Design review of a minibinder against a Streptomyces anti-sigma factor antagonist

The target is an anti-sigma factor antagonist from Streptomyces.

Target sequence: MSTYSDLRIDVREEPGRVTVADVSGPLDLHTAPFLHQQLTRTLERNPALILNLAGVSFCDSSGLNTLIRLHRRAQDAGGRLMLAAPPAHLSRMLVRTGLDTVLHRYASVGEAQAQRPAR

Starting binder sequence: SSEEVEEFLERIFSILRAVVEFAFNAAEVRGDKTAAEVFKELVEMVEKSSAKGVEKLIKELLDVVRKAIEKGPNDLLELMEEGLEKLLERVEKN

Predicted structure:
């Protein structure tokens, strides 16, 4: 588990399985770079990543930009970023910007795992 | 105080940079080349500016966005216009 300010990231990696990162706390100007750095390293090891957003308390443009950057990184590495359980405020921002048509969203980690079986 | 005003303007400038960068990346990932070209211009304008001139900068960015909207409706451009108007209100109230 990695922590910066109030942001916490717990990465669960197993060989042959899709990695899950549990994120809790705020995604803002101060925390977004830490999220980007940690998950870029995670994607370098396994480009298929489920990002559990259920614990995200706040997300602004800096947070959203980080999600886009991670999405692009996963695609460039031949994998996929899957957003699990985004809170209502984040979901509304994704729909309002049309990013819901590009970013892969799931109601839960379990649903994301079912859509991305081990390969 | 003068220090408080400077800190406020730096905060507004940081927010503005983040919003413009997000808008550019969102337009690109959606494949909206029209919005992406406009937002790239906004990114460049912000990069050449500083917090001291943030009120004038926001007005200039609004002019660019409004002119682009006149050429045709676009949901990302309209969201940027709304966001810039809200930021300008915050600066003008202070």
């Amino acid at each position: 588990m990695s922590t910066y300010s109030d942001l916490r990231i717990d990465v669960r990696e197993e060989p042959g399985r899709v990695t899950v990162a549990d994120v809790s706390g705020p995604l803002d100007l101060h925390t977004a770079p830490f999220l980007h750095q940690q998950l870029t390293r995670t994607l370098e090891r396994n480009p298929a990543l489920i990002l559990n957003l259920a614990g995200v308390s706040f997300c602004d443009s800096s947070g959203l930009n980080t999600l886009i950057r991670l999405h692009r990184r996963a695609q460039d590495a031949g994998g996929r970023l899957m957003l699990a359980a985004p809170p209502a405020h984040l979901s509304r921002m994704l729909v309002r910007t049309g990013l819901d048509t590009v970013l892969h969203r799931y109601a839960s980690v379990g649903e994301a795992q079912a859509q991305r079986p081990a390969r | 105080s003068s220090e408080e005003v400077e800190e406020f303007l730096e905060r507004i400038f940081s927010i503005l940079r983040a919003v413009v960068e997000f808008a550019f990346n969102a337009a690109e990932v959606r494949g909206d080349k029209t919005a992406a070209e406009v937002f790239k211009e906004l990114v460049e304008m912000v990069e050449k500016s500083s917090a001291k001139g943030v009120e004038k900068l926001i007005k200039e960015l609004l002019d660019v966005v409004r002119k682009a909207i006149e050429k045709g409706p676009n949901d990302l451009l309209e969201l940027m216009e709304e966001g810039l108007e809200k930021l300008l209100e915050r600066v003008e109230k202070n």

Every structure and outcome here is a computational prediction, and none comes from an experiment.

The first candidate changes the binder by Phe22→Met + Glu78→Lys, and the pair is predicted to be helpful. Phe22, in helix 1, lies against the target's Ser61, Leu64, Asn65, Ile68, Thr97 and Leu99. Methionine gives up Thr97 and Leu99 but keeps the rest, while position 78, in helix 4, makes no lasting contact either way. A flexible nonpolar chain may fit here more easily than a rigid ring, though neither mutation is tested alone. Both are kept in the best design so far, on which each new candidate is built and against which it is judged.

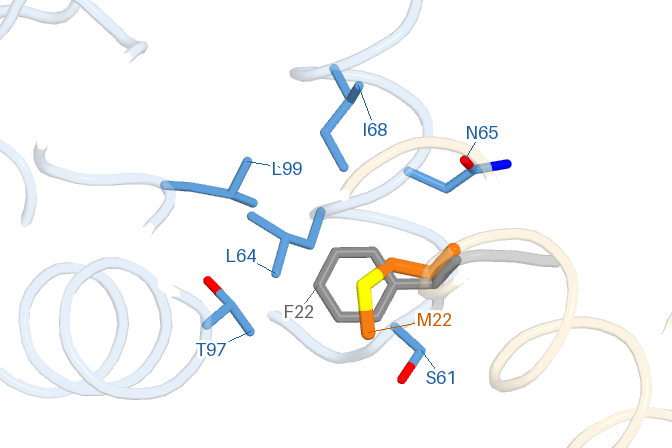
Phe22→Met is shown with the old side chain in gray, the new one in orange and the target's Ser61, Leu64, Asn65, Ile68, Thr97 and Leu99 in blue. Only one of the repeated predictions is pictured each time, with dashes for its possible hydrogen bonds; the description keeps to bonds found in a majority of the models.

Glu21→Gly + Arg30→Tyr is predicted to be very harmful and is dropped. Both positions are in helix 1, where Glu21 only grazes the target's Asn65, while Arg30 hydrogen-bonds to the target's backbone at Thr97 and rests on Gly98. The variant cannot be placed reliably on the target. Glycine may loosen the helix, and tyrosine may be unable to reproduce arginine's backbone bond.

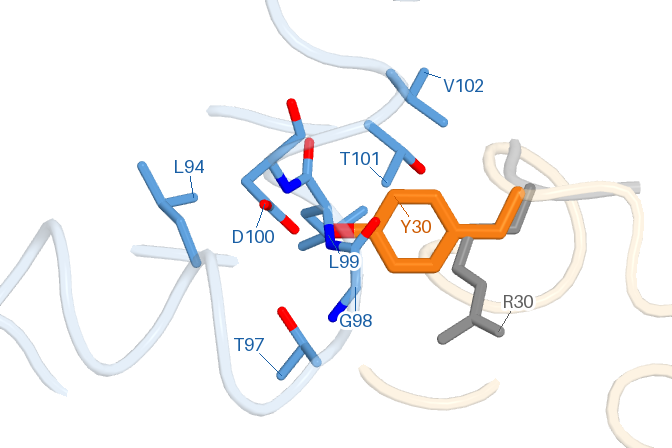
Arg30→Tyr is overlaid on the earlier design's pose, near the target's Thr97, Gly98, Leu99 and Val102.

For Ala18→Ile + Met22→Gln + Ala26→Val, all in helix 1, the predicted effect is severely harmful. Ala18 brushes the target's Ser61 and Ser62, whereas isoleucine presses against Leu29 and Ser61. Gln22 adds a hydrogen bond to the target's Ser61 but loses Ile68, and Val26 meets the target's Leu99 as alanine does. A polar amide may be a poor exchange for methionine beside nonpolar target residues, although the extra bulk at 18 or 26 could also matter. None of these mutations is kept.

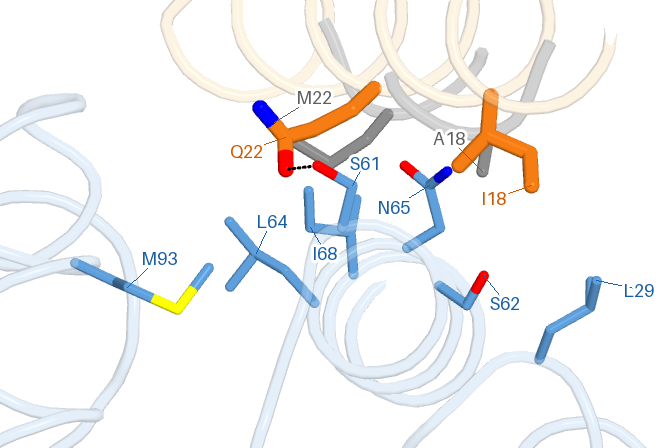
Met22→Gln and Ala18→Ile appear with target residues including Leu29, Ser61, Leu64, Asn65 and Ile68.

Ala18→Ser on its own is predicted to be harmless, leaving the design about level. The new hydroxyl turns a faint touch on the target's Ser61 and Ser62 into hydrogen bonds with both, including the Ser62 backbone. These bonds may do little more than replace ones the same groups make with water. Alanine stays.

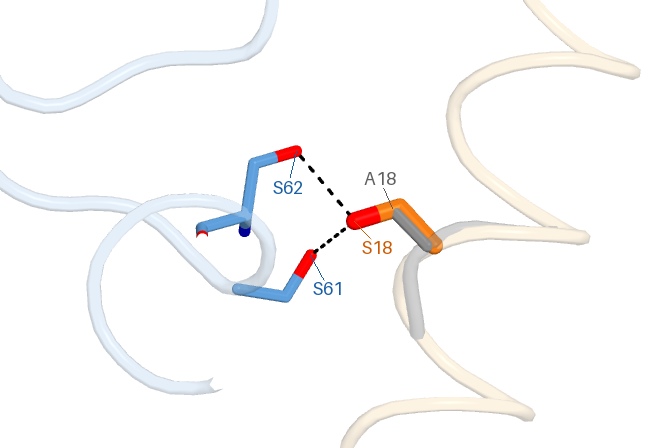
Ala18→Ser is shown beside the target's Ser61 and Ser62.

The next candidate, Met22→Asn + Asn25→Val, is predicted to be strongly harmful. In the best design so far, Met22 covers the target's Ser61, Leu64, Asn65 and Ile68, and Asn25, a helical turn along, hydrogen-bonds to Asn65 and leans on Ile68. No dependable arrangement of the complex emerges for the variant, which is discarded. Making the packing residue polar and the hydrogen-bonding residue nonpolar plausibly mismatches both with the target.

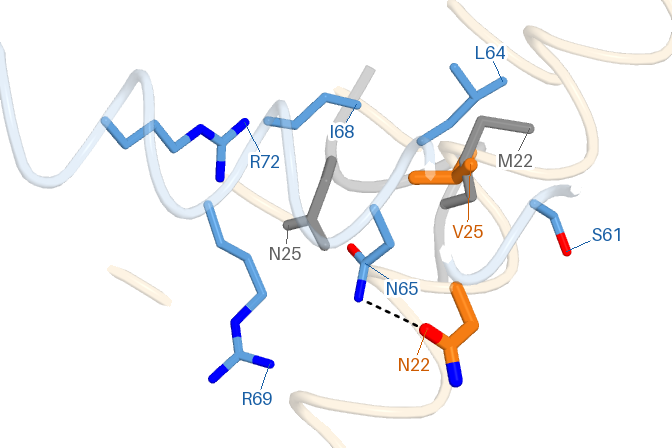
Met22→Asn and Asn25→Val are drawn with the target's Ser61, Leu64, Asn65, Ile68, Arg69 and Arg72.

Met22→Ala, a single mutation, is predicted to be very harmful. Alanine still meets the target's Ser61 and Asn65 but falls short of Leu64 and Ile68. Since alanine suits a helix well, the likely cost is lost hydrophobic packing, a reading that also fits the candidates with glutamine and asparagine here. Met22 is retained.

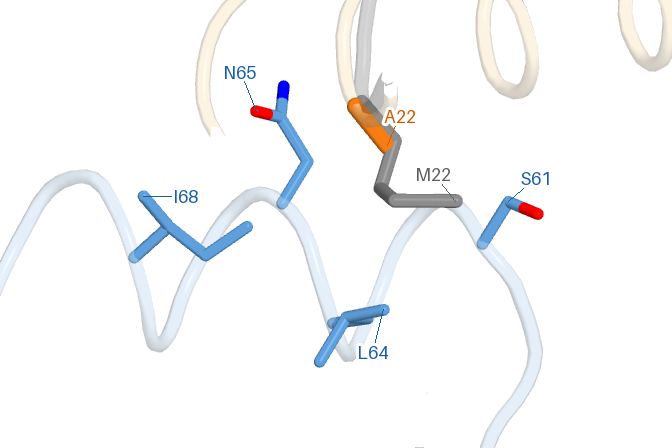
Met22→Ala is shown facing the target's Ser61, Leu64, Asn65 and Ile68.

Introducing Ala26→Pro is predicted to be highly harmful. Ala26 sits against the target's Leu99, and with proline in its place the binder has no trustworthy position on the target. Proline lacks the backbone hydrogen that a helix uses for bonding, so it probably distorts helix 1 in the middle of the binding surface. The mutation is rejected.

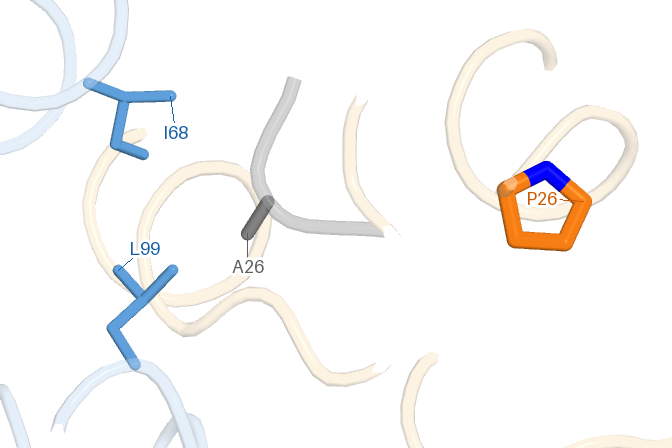
Ala26→Pro is superimposed on the earlier design's pose, beside the target's Ile68 and Leu99.

Together, Glu21→Asp + Thr34→Glu + Asp75→Asn are predicted to be harmless, with no real gain either. Position 21 skims the target's Asn65 with either acid, and position 34, in helix 2, has no persistent contact before or after. Asn75, in helix 4, comes just within reach of the target's Arg96, which aspartate does not steadily touch. These peripheral positions seem tolerant of such changes, and the best design so far stands.

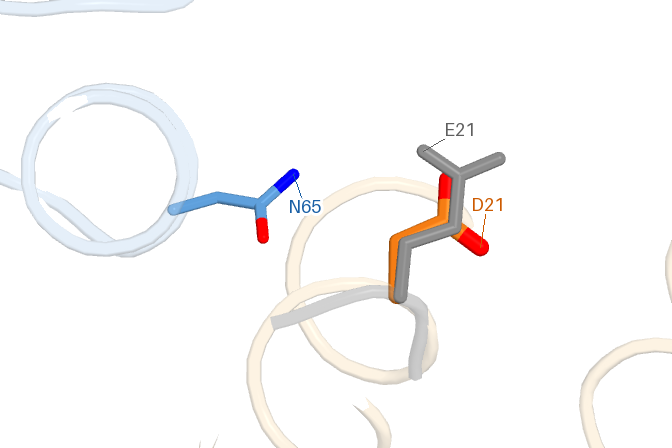
Glu21→Asp is shown next to the target's Asn65.

Arg30→Pro has a predicted effect that is severely harmful, and it is not adopted. It removes the side chain that bonds to the target's Thr97 backbone and lies on Gly98, and the resulting complex is too uncertain to read contacts from. The loss of arginine, a disturbance of helix 1 by proline, or both could be responsible.

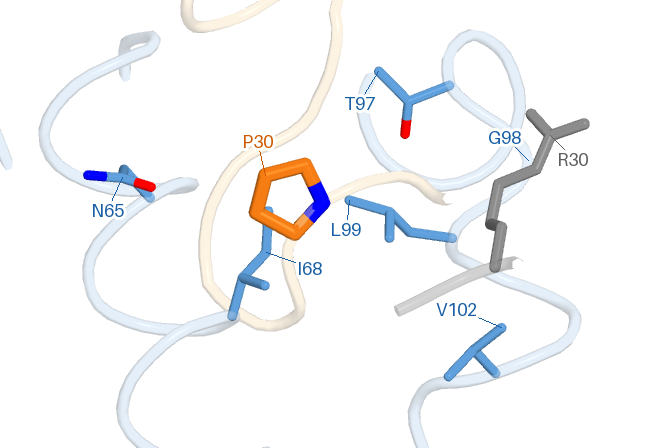
Arg30→Pro is laid over the earlier design's pose, with target residues including Thr97, Gly98, Leu99 and Val102.

The combination Ala26→Phe + Arg30→Ser + Leu76→Ile is predicted to be very harmful. Beforehand, Ala26 touches the target's Leu99, Arg30 holds its Thr97 backbone, and Leu76 reaches Thr97 from helix 4. Afterward there is no credible binding arrangement. Phenylalanine may be too large for alanine's space and serine too short to replace arginine, while the part played by Ile76 cannot be separated out. The candidate is set aside.

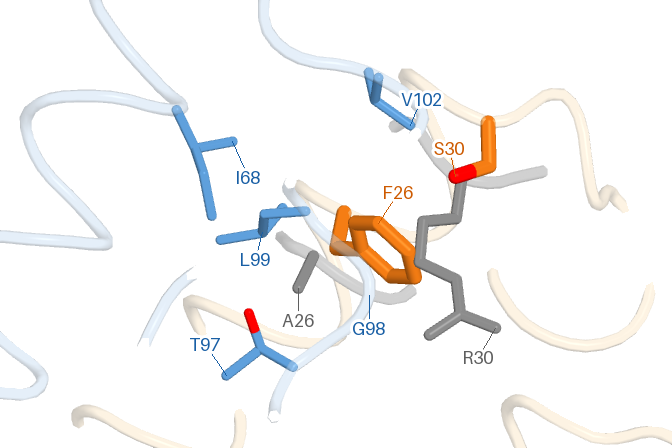
Ala26→Phe and Arg30→Ser appear with the target's Ile68, Thr97, Gly98, Leu99 and Val102.

With Glu21→Arg + Glu28→Gln + Leu79→Ile, the change is predicted to be strongly harmful. Position 21 still only brushes the target's Asn65. At position 28, in helix 1, a salt bridge with the target's Arg72 becomes a hydrogen bond. In helix 4, Ile79 keeps leucine's contact with the target's Arg96 but loses Thr97, and the binder's Lys86 now lies close to the like-charged Arg96. A more positive binder may suit these target arginines poorly, though the lost packing could contribute too. Nothing is carried forward.

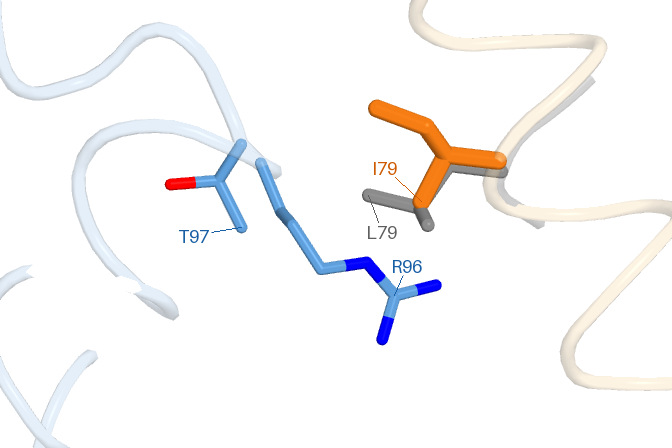
Leu79→Ile is shown with the target's Arg96 and Thr97.

Val19→Asp is predicted to be helpful. Valine, in helix 1, hardly reaches the target's Ser61, whereas aspartate forms a hydrogen bond with it. Farther along the helix, the binder's Arg30 also gains contact with the target's Val102. A carboxylate is a natural partner for serine, but the new bonds from Ser18 brought no benefit, so the geometry at position 19 or a small shift in seating may be what counts. Asp19 joins the best design so far.

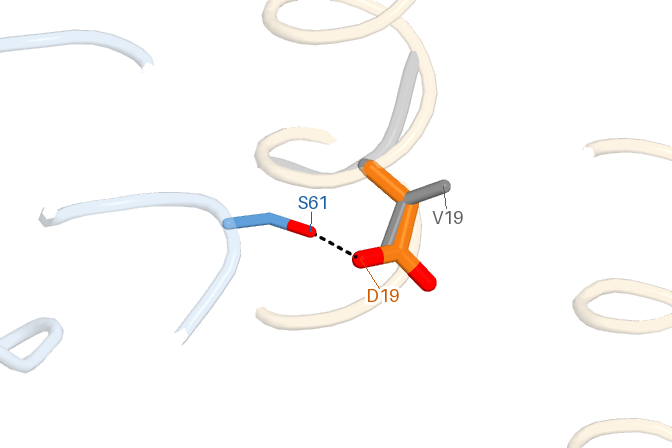
Val19→Asp is drawn beside the target's Ser61.

The mutation Leu76→Asn is predicted to be harmful, though less so than the earlier setbacks. Leucine rests on the target's Thr97, which the polar asparagine scarcely touches. The binder's Val29 picks up contact with the target's Arg72, evidently without making up the difference. Nonpolar cover for Thr97 from helix 4 appears useful, and Leu76 stays.

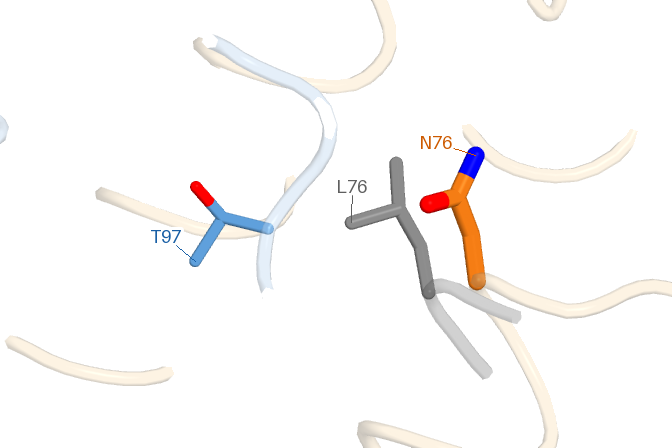
Leu76→Asn is shown near the target's Thr97.

Pairing Met22→Gln + Ala26→Trp is predicted to be highly harmful. At this stage Met22 lies against the target's Ser61, Leu64, Asn65 and Thr97, and Ala26 against its Leu99. The variant finds no reliable placement and is dropped. Polarity at 22 and crowding at 26 are both plausible causes, in line with earlier candidates, but this pair cannot distinguish them.

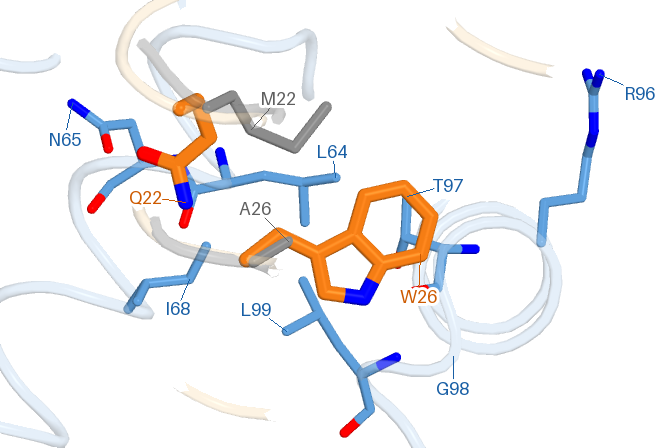
Met22→Gln and Ala26→Trp are overlaid on the earlier design's pose, among target residues including Leu64, Asn65, Ile68, Thr97 and Leu99.

Taken alone, Arg30→Ala is predicted to be very harmful. Arginine's hydrogen bond to the target's Thr97 backbone and its packing against Gly98 and Val102 shrink to a light touch on Val102. The binder's Val29 again gains the target's Arg72 without rescuing the design. Because alanine favors helices, the result suggests that the arginine side chain itself matters, and that the earlier proline result need not come from helix damage alone. Arg30 remains.

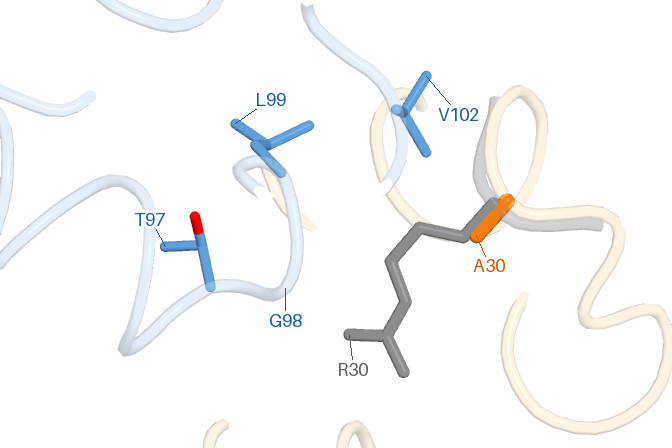
Arg30→Ala appears with the target's Thr97, Gly98, Leu99 and Val102.

The set Asp19→Pro + Glu28→Val + Leu79→Ser is predicted to be severely harmful. Pro19 touches the target's Ser61 without the hydrogen bond, Val28 trades the salt bridge with its Arg72 for a glancing contact, and Ser79 loses leucine's hold on its Thr97. Elsewhere, the binder's Leu76 leaves Thr97 and its Glu82 loses a salt bridge with the target's Arg96, although Val29 gains Arg72. Helix 4 seems to disengage while helix 1 loses polar anchors, so no single mutation can be blamed. All are discarded.

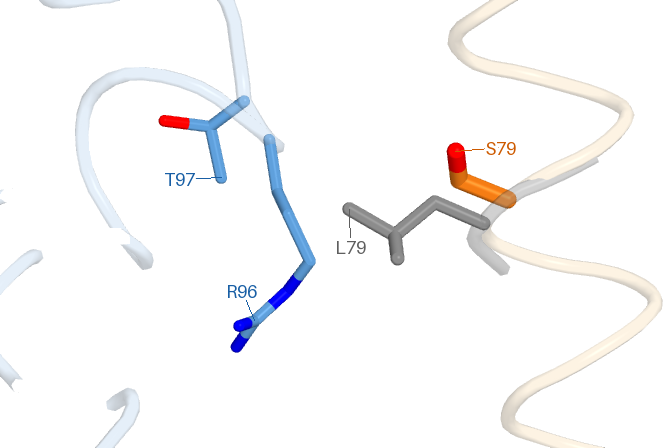
Leu79→Ser is drawn with the target's Arg96 and Thr97.

For Phe24→His + Asn25→Ser + Glu92→Arg, the predicted effect is helpful. Ser25 hydrogen-bonds to the target's Asn65 and sits against Ile68, just as asparagine does. Positions 24, in helix 1, and 92, in helix 4, have no stable target contact in either form, and the binder's Arg30 loses its packing on the target's Val102. The contacts do not explain the gain, though they show that serine can fill asparagine's role. All three mutations enter the best design so far.

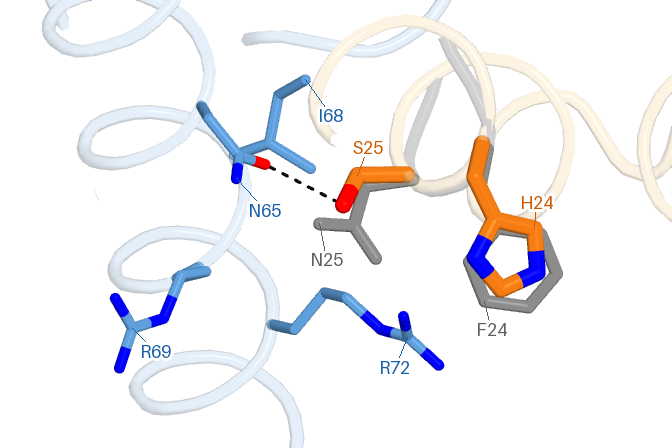
Asn25→Ser and Phe24→His are shown with the target's Asn65, Ile68, Arg69 and Arg72.

Asp19→Tyr + Ser25→Ile + Val29→Phe is predicted to be strongly harmful and is not kept. Asp19 and Ser25 supply hydrogen bonds to the target's Ser61 and Asn65 respectively, and Val29 nestles among its Ile68, Arg72 and Val102. With larger side chains at these helix 1 positions, the binder cannot be positioned with any certainty. Crowding and the loss of polar partners are both reasonable explanations.

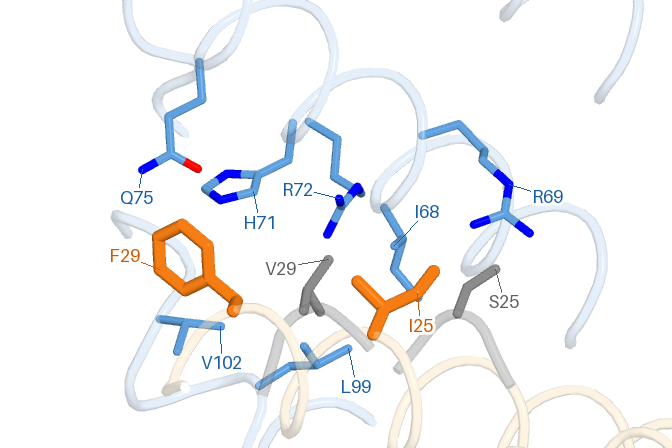
Val29→Phe and Ser25→Ile are superimposed on the earlier design's pose, near target residues including Ile68, Arg72, Leu99 and Val102.

The best design overall carries Val19→Asp + Phe22→Met + Phe24→His + Asn25→Ser + Glu78→Lys + Glu92→Arg. It is predicted to be far better than the starting design, and its interface is modelled with confidence.

Final binder sequence: SSEEVEEFLERIFSILRADVEMAHSAAEVRGDKTAAEVFKELVEMVEKSSAKGVEKLIKELLDVVRKAIEKGPNDLLKLMEEGLEKLLERVRKN

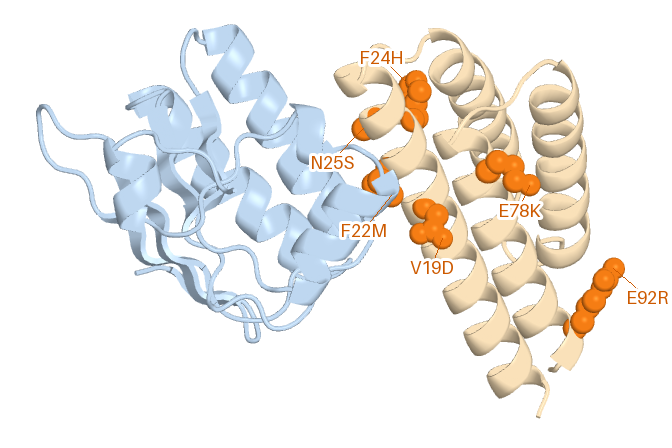
The whole final complex is shown with the target in pale blue, the binder in pale orange and the side chains that differ from the start as orange spheres.

The predictions favor an interface carried mainly by binder helix 1, with the clearest evidence at positions 22 and 30, where alanine alone is very harmful. Position 22 calls for a sizable nonpolar side chain, here methionine, against the target's Leu64 and its neighbors. Position 30 calls for arginine reaching the target's backbone at Thr97. Aspartate at 19, bonded to the target's Ser61, is the one improvement traced to a single mutation. Evidence from combined mutations is less direct, but it favors a small polar residue at 25 for the target's Asn65, alanine at 26 against Leu99, glutamate at 28 opposite Arg72, and a compact valine at 29 beside Ile68 and Val102. From binder helix 4, leucines at 76 and 79 are favored over the target's Thr97, with Leu79 also meeting Arg96.

The predictions argue against proline at binder positions 26 and 30, against trimming 22 or 30 to alanine, and against a polar replacement for Leu76. With less certainty, they also disfavor polar residues at 22 or 79, bulky ones at 25, 26 or 29, and giving up the negative charge that faces the target's Arg72.